# Reading a minibinder's interface with a DUF6884 protein

The starting design is an 89-residue minibinder that lays three helices against a bacterial DUF6884 domain-containing protein.

Target sequence, possibly one domain of the protein: MRRIVLISCVSTKLGKPAKARDLYISPLFRFNLAYAESLKPDMVFILSAKYGLVPLNRKIAPYNETLNTKRNAAKKIWANKVLHQLKAKTDLKLDEFILLAGERYRRFLLPHLARVRIPLKGLGLGRQLQFLKRTLV

Starting binder: QSKAFLEFKELVEKELDKLPKAKKYKDFQKAVFEIALNIVRSGEFKGVKSVAQFALYYTKLLENLRPEYYTGSEKDILEVLKEEGEENQ

Here is the predicted structure of the unmutated complex.
């Protein structure tokens, strides 16, 4: 059993190509990444609206695509792509998935993941930051 | 504020002074992030040794530099922060 962390992308990005770990610049994303690495996971991936499942060190260009405005049919197509990419690198039944991703990004993934934790579910921004910062002490 | 943070802040201010002040909060965030990251990656500032330290310094830089380098509205700040929280819950 491996520990896999999935972090949703954010809209605010650098204006030039960068490693995915550096492309998303909101403070909350930066704390999510720090929290993810503090768990000493086996793998960390970013859930990109454009690219699907992205390793942290993959260089990618900035983009404006988001799931927030997509209909459910398009979100399901996106989720199926991500699940296919996950099956190539993980075990959806045996691995533990920790999701640092909003409802729009996780909704159609969750039914296919057997072992899931969603630490920030239902928390407002302040409590998300409080939770994330606890592990940086 | 720690001595290390004040040193980092000074290096970032030097670069921000070369740019127009930001009118949108997302542009302010982007400028601070890009400058801070370049300073760390170049080795000009050696006080950042982890993703966690960078995240903490970046947040402090945004808080401390906003009064001088951001000329936009508080409403724009609140909209960006709301969007950020929604994308992560």
């Amino acid at each position: 059993m491996r520990r896999i962390v999935l972090i949703s992308c954010v809209s605010t990005k650098l204006g030039k190509p960068a490693k995915a770990r550096d492309l998303y610049i909101s403070p909350l994303f930066r704390f999510n990444l720090a929290y993810a690495e503090s768990l000493k996971p086996d793998m960390v991936f970013i859930l990109s609206a454009k690219y699907g499942l992205v390793p942290l060190n993959r260089k990618i260009a900035p983009y404006n695509e988001t799931l927030n405005t997509k209909r459910n049919a398009a979100k399901k197509i996106w989720a199926n792509k991500v699940l296919h990419q996950l099956k190539a690198k993980t075990d959806l039944k045996l691995d533990e998935f920790i999701l640092l991703a909003g409802e729009r990004y996780r909704r159609f993934l969750l039914p296919h993941l057997a072992r899931v934790r969603i630490p920030l579910k239902g928390l407002g921004l302040g409590r998300q930051l409080q939770f994330l910062k606890r592990t940086l002490v | 504020q720690s001595k290390a943070f004040l040193e980092f802040k000074e290096l970032v201010e030097k670069e921000l002074d070369k740019l127009p002040k930001a009118k949108k909060y997302k542009d302010f965030q982007k400028a601070v992030f890009e400058i801070a990251l370049n300073i760390v990656r170049s080795g000009e500032f050696k006080g950042v040794k982890s993703v966690a330290q960078f995240a903490l310094y970046y947040t402090k830089l945004l808080e401390n530099l906003r009064p001088e380098y951001y000329t936009g509205s508080e409403k724009d700040i609140l909209e960006v922060l709301k969007e950020e929280g929604e994308e992560n819950q």

Binder helix 2 rests on target L14 and I25, helix 3 crosses target P27, R30 and F31, and helix 4 runs past target S11 and S26. All structures and binding outcomes here are computed, not measured. Each candidate modifies the baseline, the best design so far, and is compared with it.

## Helix 3 and its neighbours

Problem: What does K26→A/A55→E, in helices 2 and 3, do?

Solution: It is predicted to bind far worse. Binder position 26 loses its hydrogen bond to target S11. E55 gains a salt bridge to target R30, but binder E34 loses its own to target K16. Either substitution could be responsible.

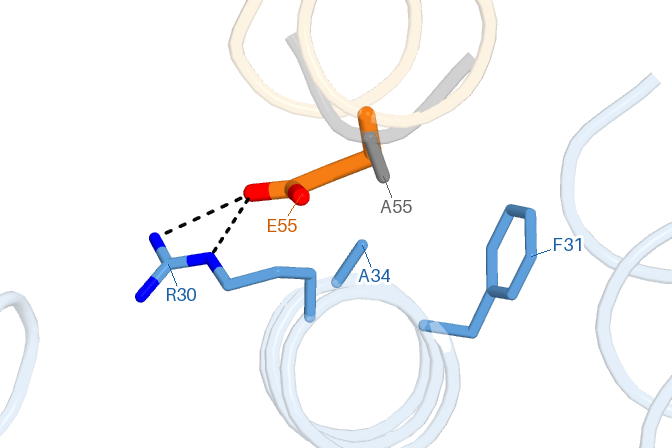
A55→E beside target R30, F31 and A34, with the old side chain gray, the new one orange and target residues blue. The close-ups each come from a single predicted structure, whose polar contacts are dashed; the description keeps to bonds found in a majority of the models.

Problem: How does A55→L/E84→D, in helices 3 and 4, compare?

Solution: This pair is predicted to bind worse. Leucine keeps alanine's partners, target R30 and F31, but binder Y58 slips off that arginine, perhaps through crowding. The shorter D84 leaves target S26 for V10 and the S11 backbone.

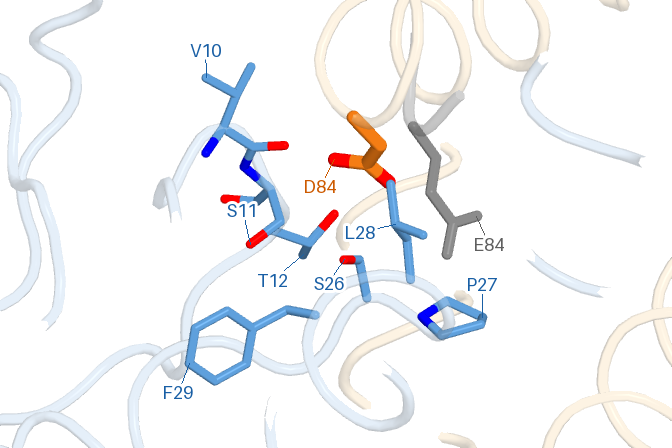
E84→D near target V10, S11 and S26.

Problem: What about A55→Y alone?

Solution: The candidate is predicted to bind far worse, with no reliable placement on the target. Alanine sits against target R30 and F31, where a tyrosine ring probably lacks room.

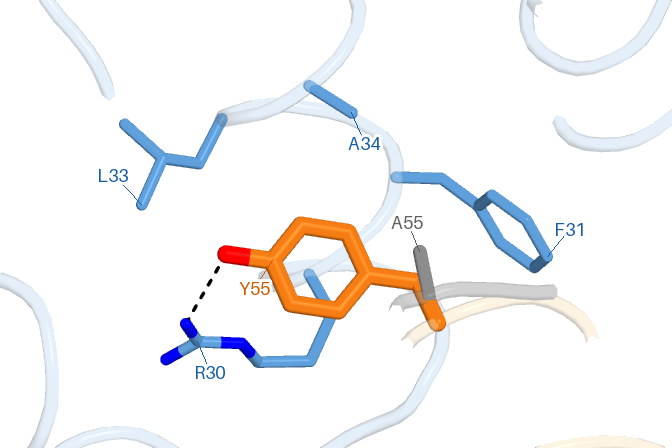
A55→Y beside target R30, F31, L33 and A34.

Problem: How does E34→R/E84→I, in helices 2 and 4, fare?

Solution: Predicted binding is far worse, and the docking is uncertain. Arginine turns the salt-bridge partner of target K16 into a like charge, while isoleucine offers polar target S26 no side-chain hydrogen bond. Both may hurt.

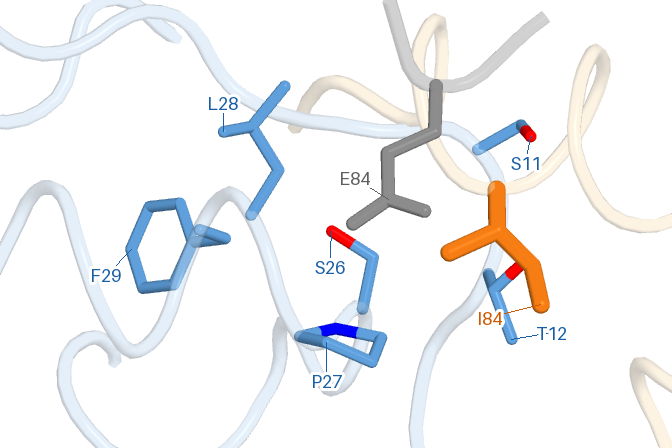
E84→I, overlaid on the baseline pose, near target S26 and L28.

Problem: And if E34→R accompanies L56→H in helix 3?

Solution: This too is predicted to bind far worse, without a dependable pose. Besides reversing the charge near target K16, it puts a polar ring where leucine touched hydrophobic target F31 and L136.

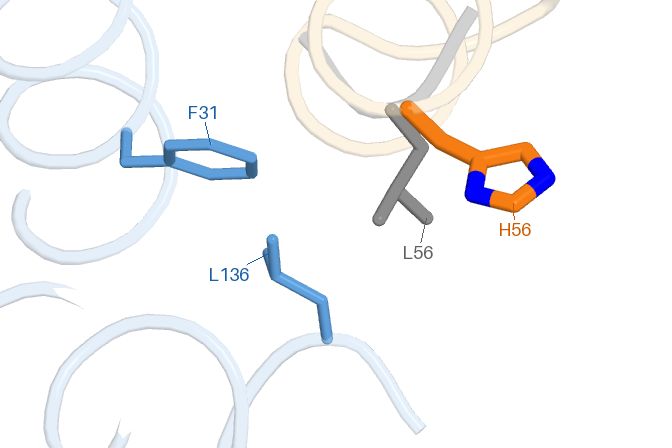
L56→H, overlaid on the baseline pose, beside target F31 and L136.

Problem: What follows from L56→F/Y58→K, both in helix 3?

Solution: The pair is predicted to bind far worse, and no clear complex emerges. Phenylalanine keeps position 56 hydrophobic, whereas lysine replaces a tyrosine that lay against target P27 and R30 and hydrogen-bonded to the I25 backbone. This candidate cannot separate their effects.

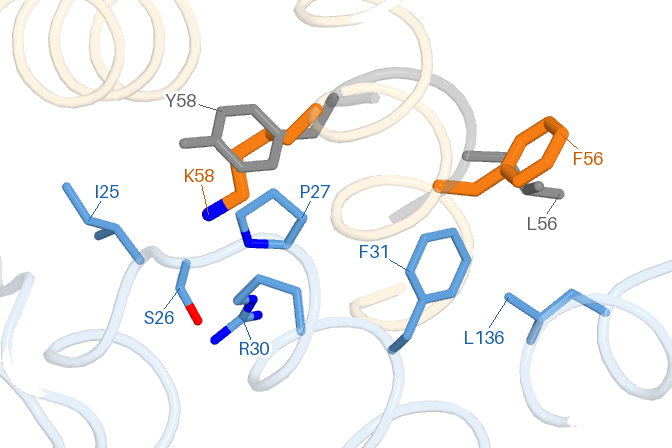
L56→F/Y58→K among target I25, P27, R30, F31 and L136.

## In and around helix 4

Problem: Does N64→E/E74→K, in helices 3 and 4, matter?

Solution: It is predicted to bind far worse, with no trustworthy pose. Neither original residue steadily touches the target, so the contacts leave this unexplained.

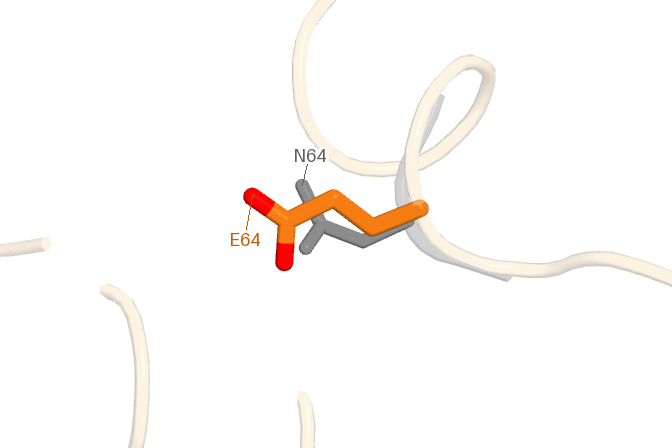
N64→E, overlaid on the baseline pose, with no target residue close enough to draw.

Problem: What does E84→K do by itself?

Solution: Modelled binding is far worse, and placement becomes unreliable. Glutamate lay against target S26. Since the aspartate and isoleucine candidates also lost ground, both reach and negative charge may count, although those carried second substitutions.

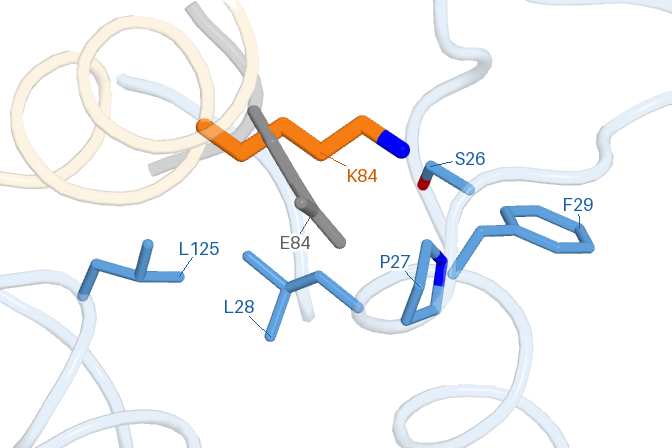
E84→K, overlaid on the baseline pose, near target S26, L28 and L125.

Problem: How does helix 4 take L81→F?

Solution: The candidate is predicted to bind far worse. Like leucine, the ring touches target L125, but binder G85 loses its backbone hydrogen bond to target Q128, and binder E34 its bridge to target K16. The added bulk may shift the binder.

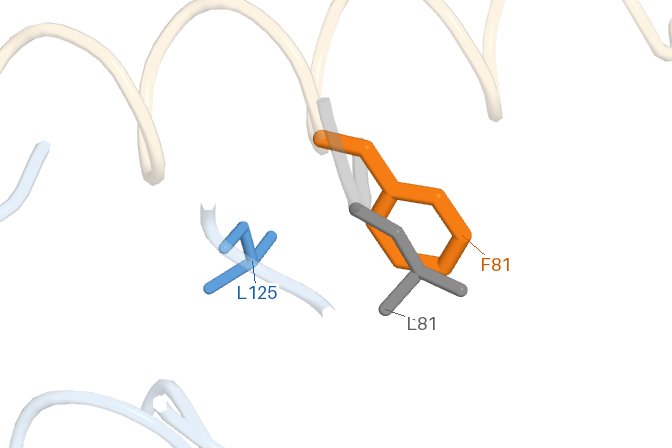
L81→F beside target L125.

## The faces of helices 2 and 3

Problem: What happens with K30→R/L37→R in helix 2?

Solution: It is predicted to bind better and becomes the baseline. Binder R30 keeps lysine's contact with target I25, adds L14 and hydrogen-bonds to the K13 backbone. Where leucine only grazed target D22, R37 forms a salt bridge. Arginine's reach and charge plausibly help, outweighing hydrogen bonds lost elsewhere, including binder K26's to target S11.

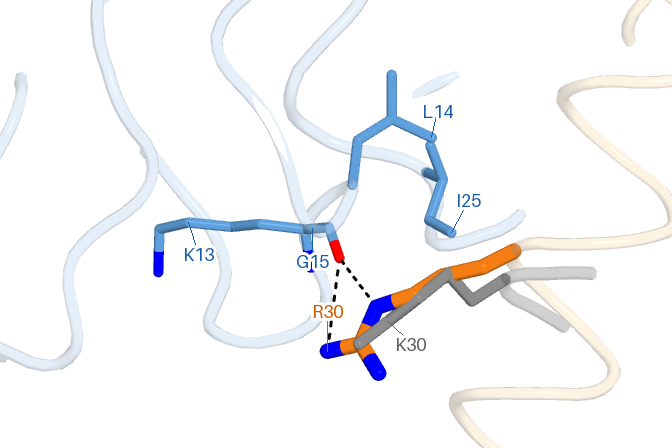
K30→R beside target K13, L14 and I25.

Problem: Where does F33→L/L56→R, spanning both helices, land?

Solution: Far worse binding is predicted, with no settled pose. Leucine shrinks a side chain that spanned target L14, I25 and R30, and arginine brings charge to the contact with target F31. Either could disrupt hydrophobic packing.

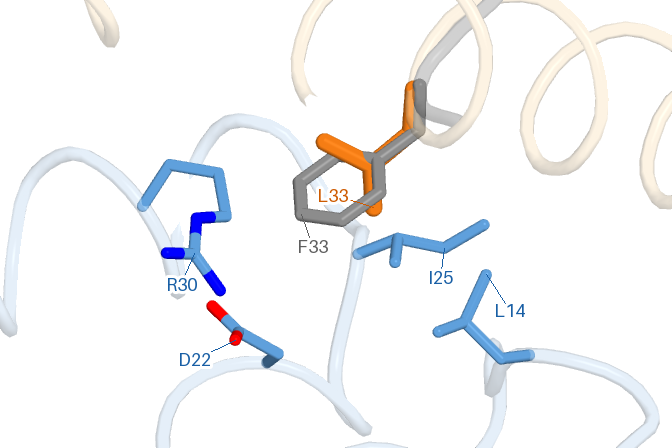
F33→L, overlaid on the baseline pose, among target L14, I25 and R30.

Problem: What about L56→F alone?

Solution: This candidate is predicted to bind better and is carried forward. In the baseline, leucine touches only target F31; phenylalanine also reaches K133 and L136, apparently filling the patch more fully. Binder E84 gains a hydrogen bond to target S26 as well. Y58→K now looks the likelier culprit in the earlier pair, though the baseline differed.

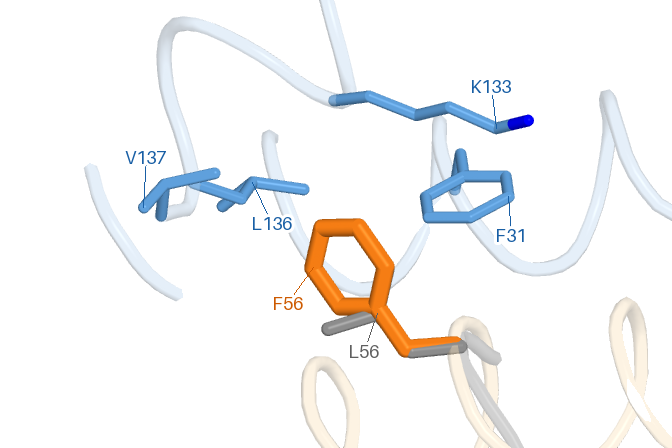
L56→F among target F31, K133, L136 and V137.

Problem: How does F33→H/N64→Q compare?

Solution: It is predicted to bind worse. Histidine retains target I25 but loses L14 and R30, while binder position 64 still has no steady partner. The smaller, more polar ring is the likelier cause.

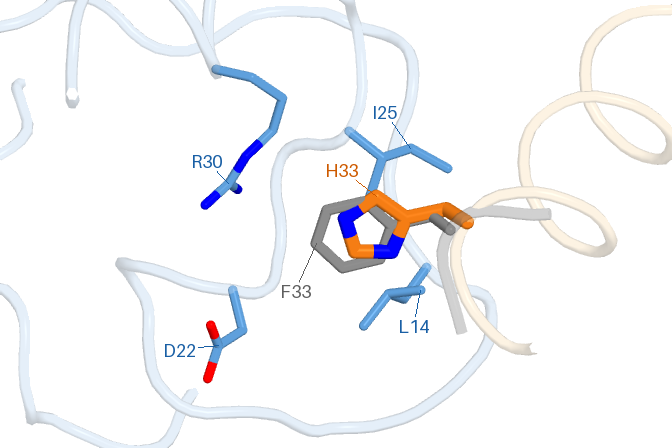
F33→H near target L14, I25 and R30.

Problem: What comes of R30→A/V51→A, in binder helices 2 and 3?

Solution: Predicted binding is about the same, so the baseline stays. A30 loses the hydrogen bond to target K13 and merely brushes L14 and I25; A51 keeps target A34 but releases L33. This hints that R37 mattered more in the arginine pair.

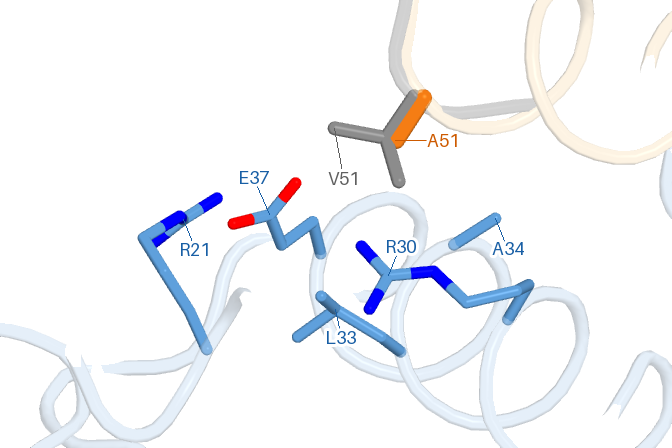
V51→A near target L33 and A34.

Problem: And K26→L/V51→M, on the same helices?

Solution: The candidate is predicted to bind about equally well and is not kept. Leucine touches target T12 as lysine did, and methionine adds target E37 to valine's L33 and A34. Binder R37 loses its bridge to target D22, and E84 some contacts, so gains and losses may cancel.

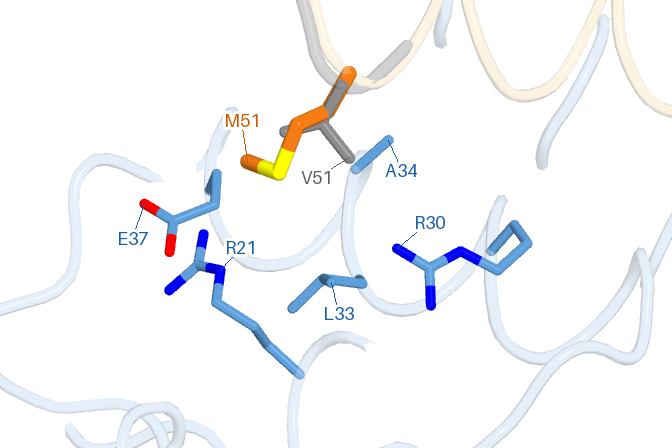
V51→M near target L33, A34 and E37.

Problem: What is the effect of F33→L/A55→M?

Solution: It is predicted to bind far worse, in a different pose. Binder L33 leaves phenylalanine's partners, target L14, I25 and R30, and only skims F31. M55 keeps target F31 but trades R30 for L129. Lost packing at 33 and crowding at 55 could both contribute.

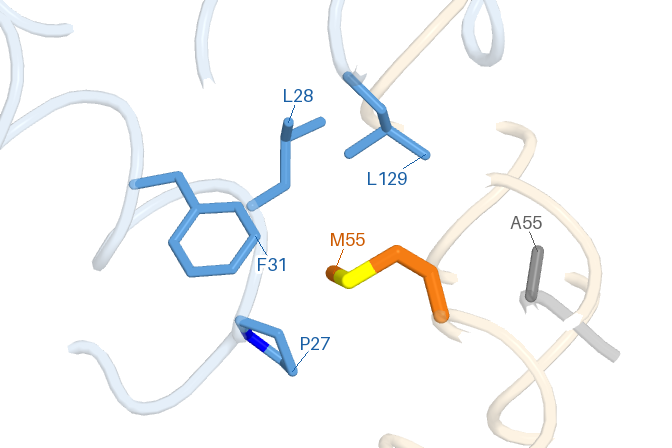
A55→M near target F31 and L129, with the old binder overlaid on the new pose.

## The whole interface

The best design carries K30→R/L37→R/L56→F. It is predicted to bind far better than the start, with a confidently modelled interface.

Final binder: QSKAFLEFKELVEKELDKLPKAKKYKDFQRAVFEIARNIVRSGEFKGVKSVAQFAFYYTKLLENLRPEYYTGSEKDILEVLKEEGEENQ

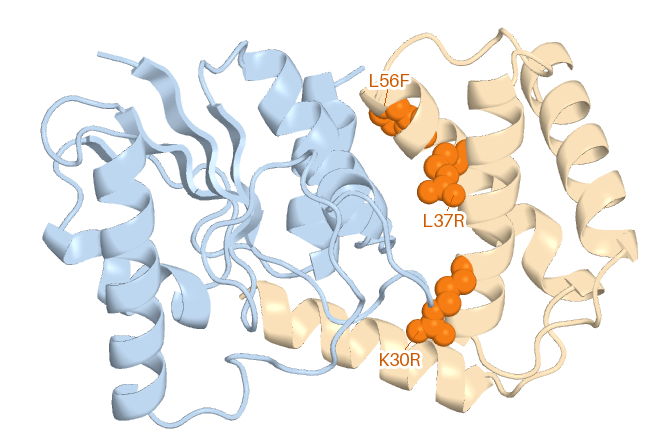
The final complex, with the target pale blue, the binder pale orange and the side chains from K30→R/L37→R/L56→F as orange spheres.

The predictions favor an aromatic centre on the binder: F33 against target L14, I25 and R30; F56 against target F31, K133 and L136; and Y58 over target P27. Among these rings, position 55 does best as a small alanine.

Around that centre, they favor binder E34 opposite target K16, R37 opposite target D22, E84 beside target S26, and leucine rather than phenylalanine at 81. Binder positions 26, 30 and 51 appear more tolerant. Several of these preferences rest on paired substitutions and remain tentative.

The predictions argue against bulk at 55, smaller or polar residues at 33, polar or charged ones at 56, lysine at 58, and charge reversal at 34 or 84. Even changing charges away from the interface, as at 64 and 74 together, can be costly.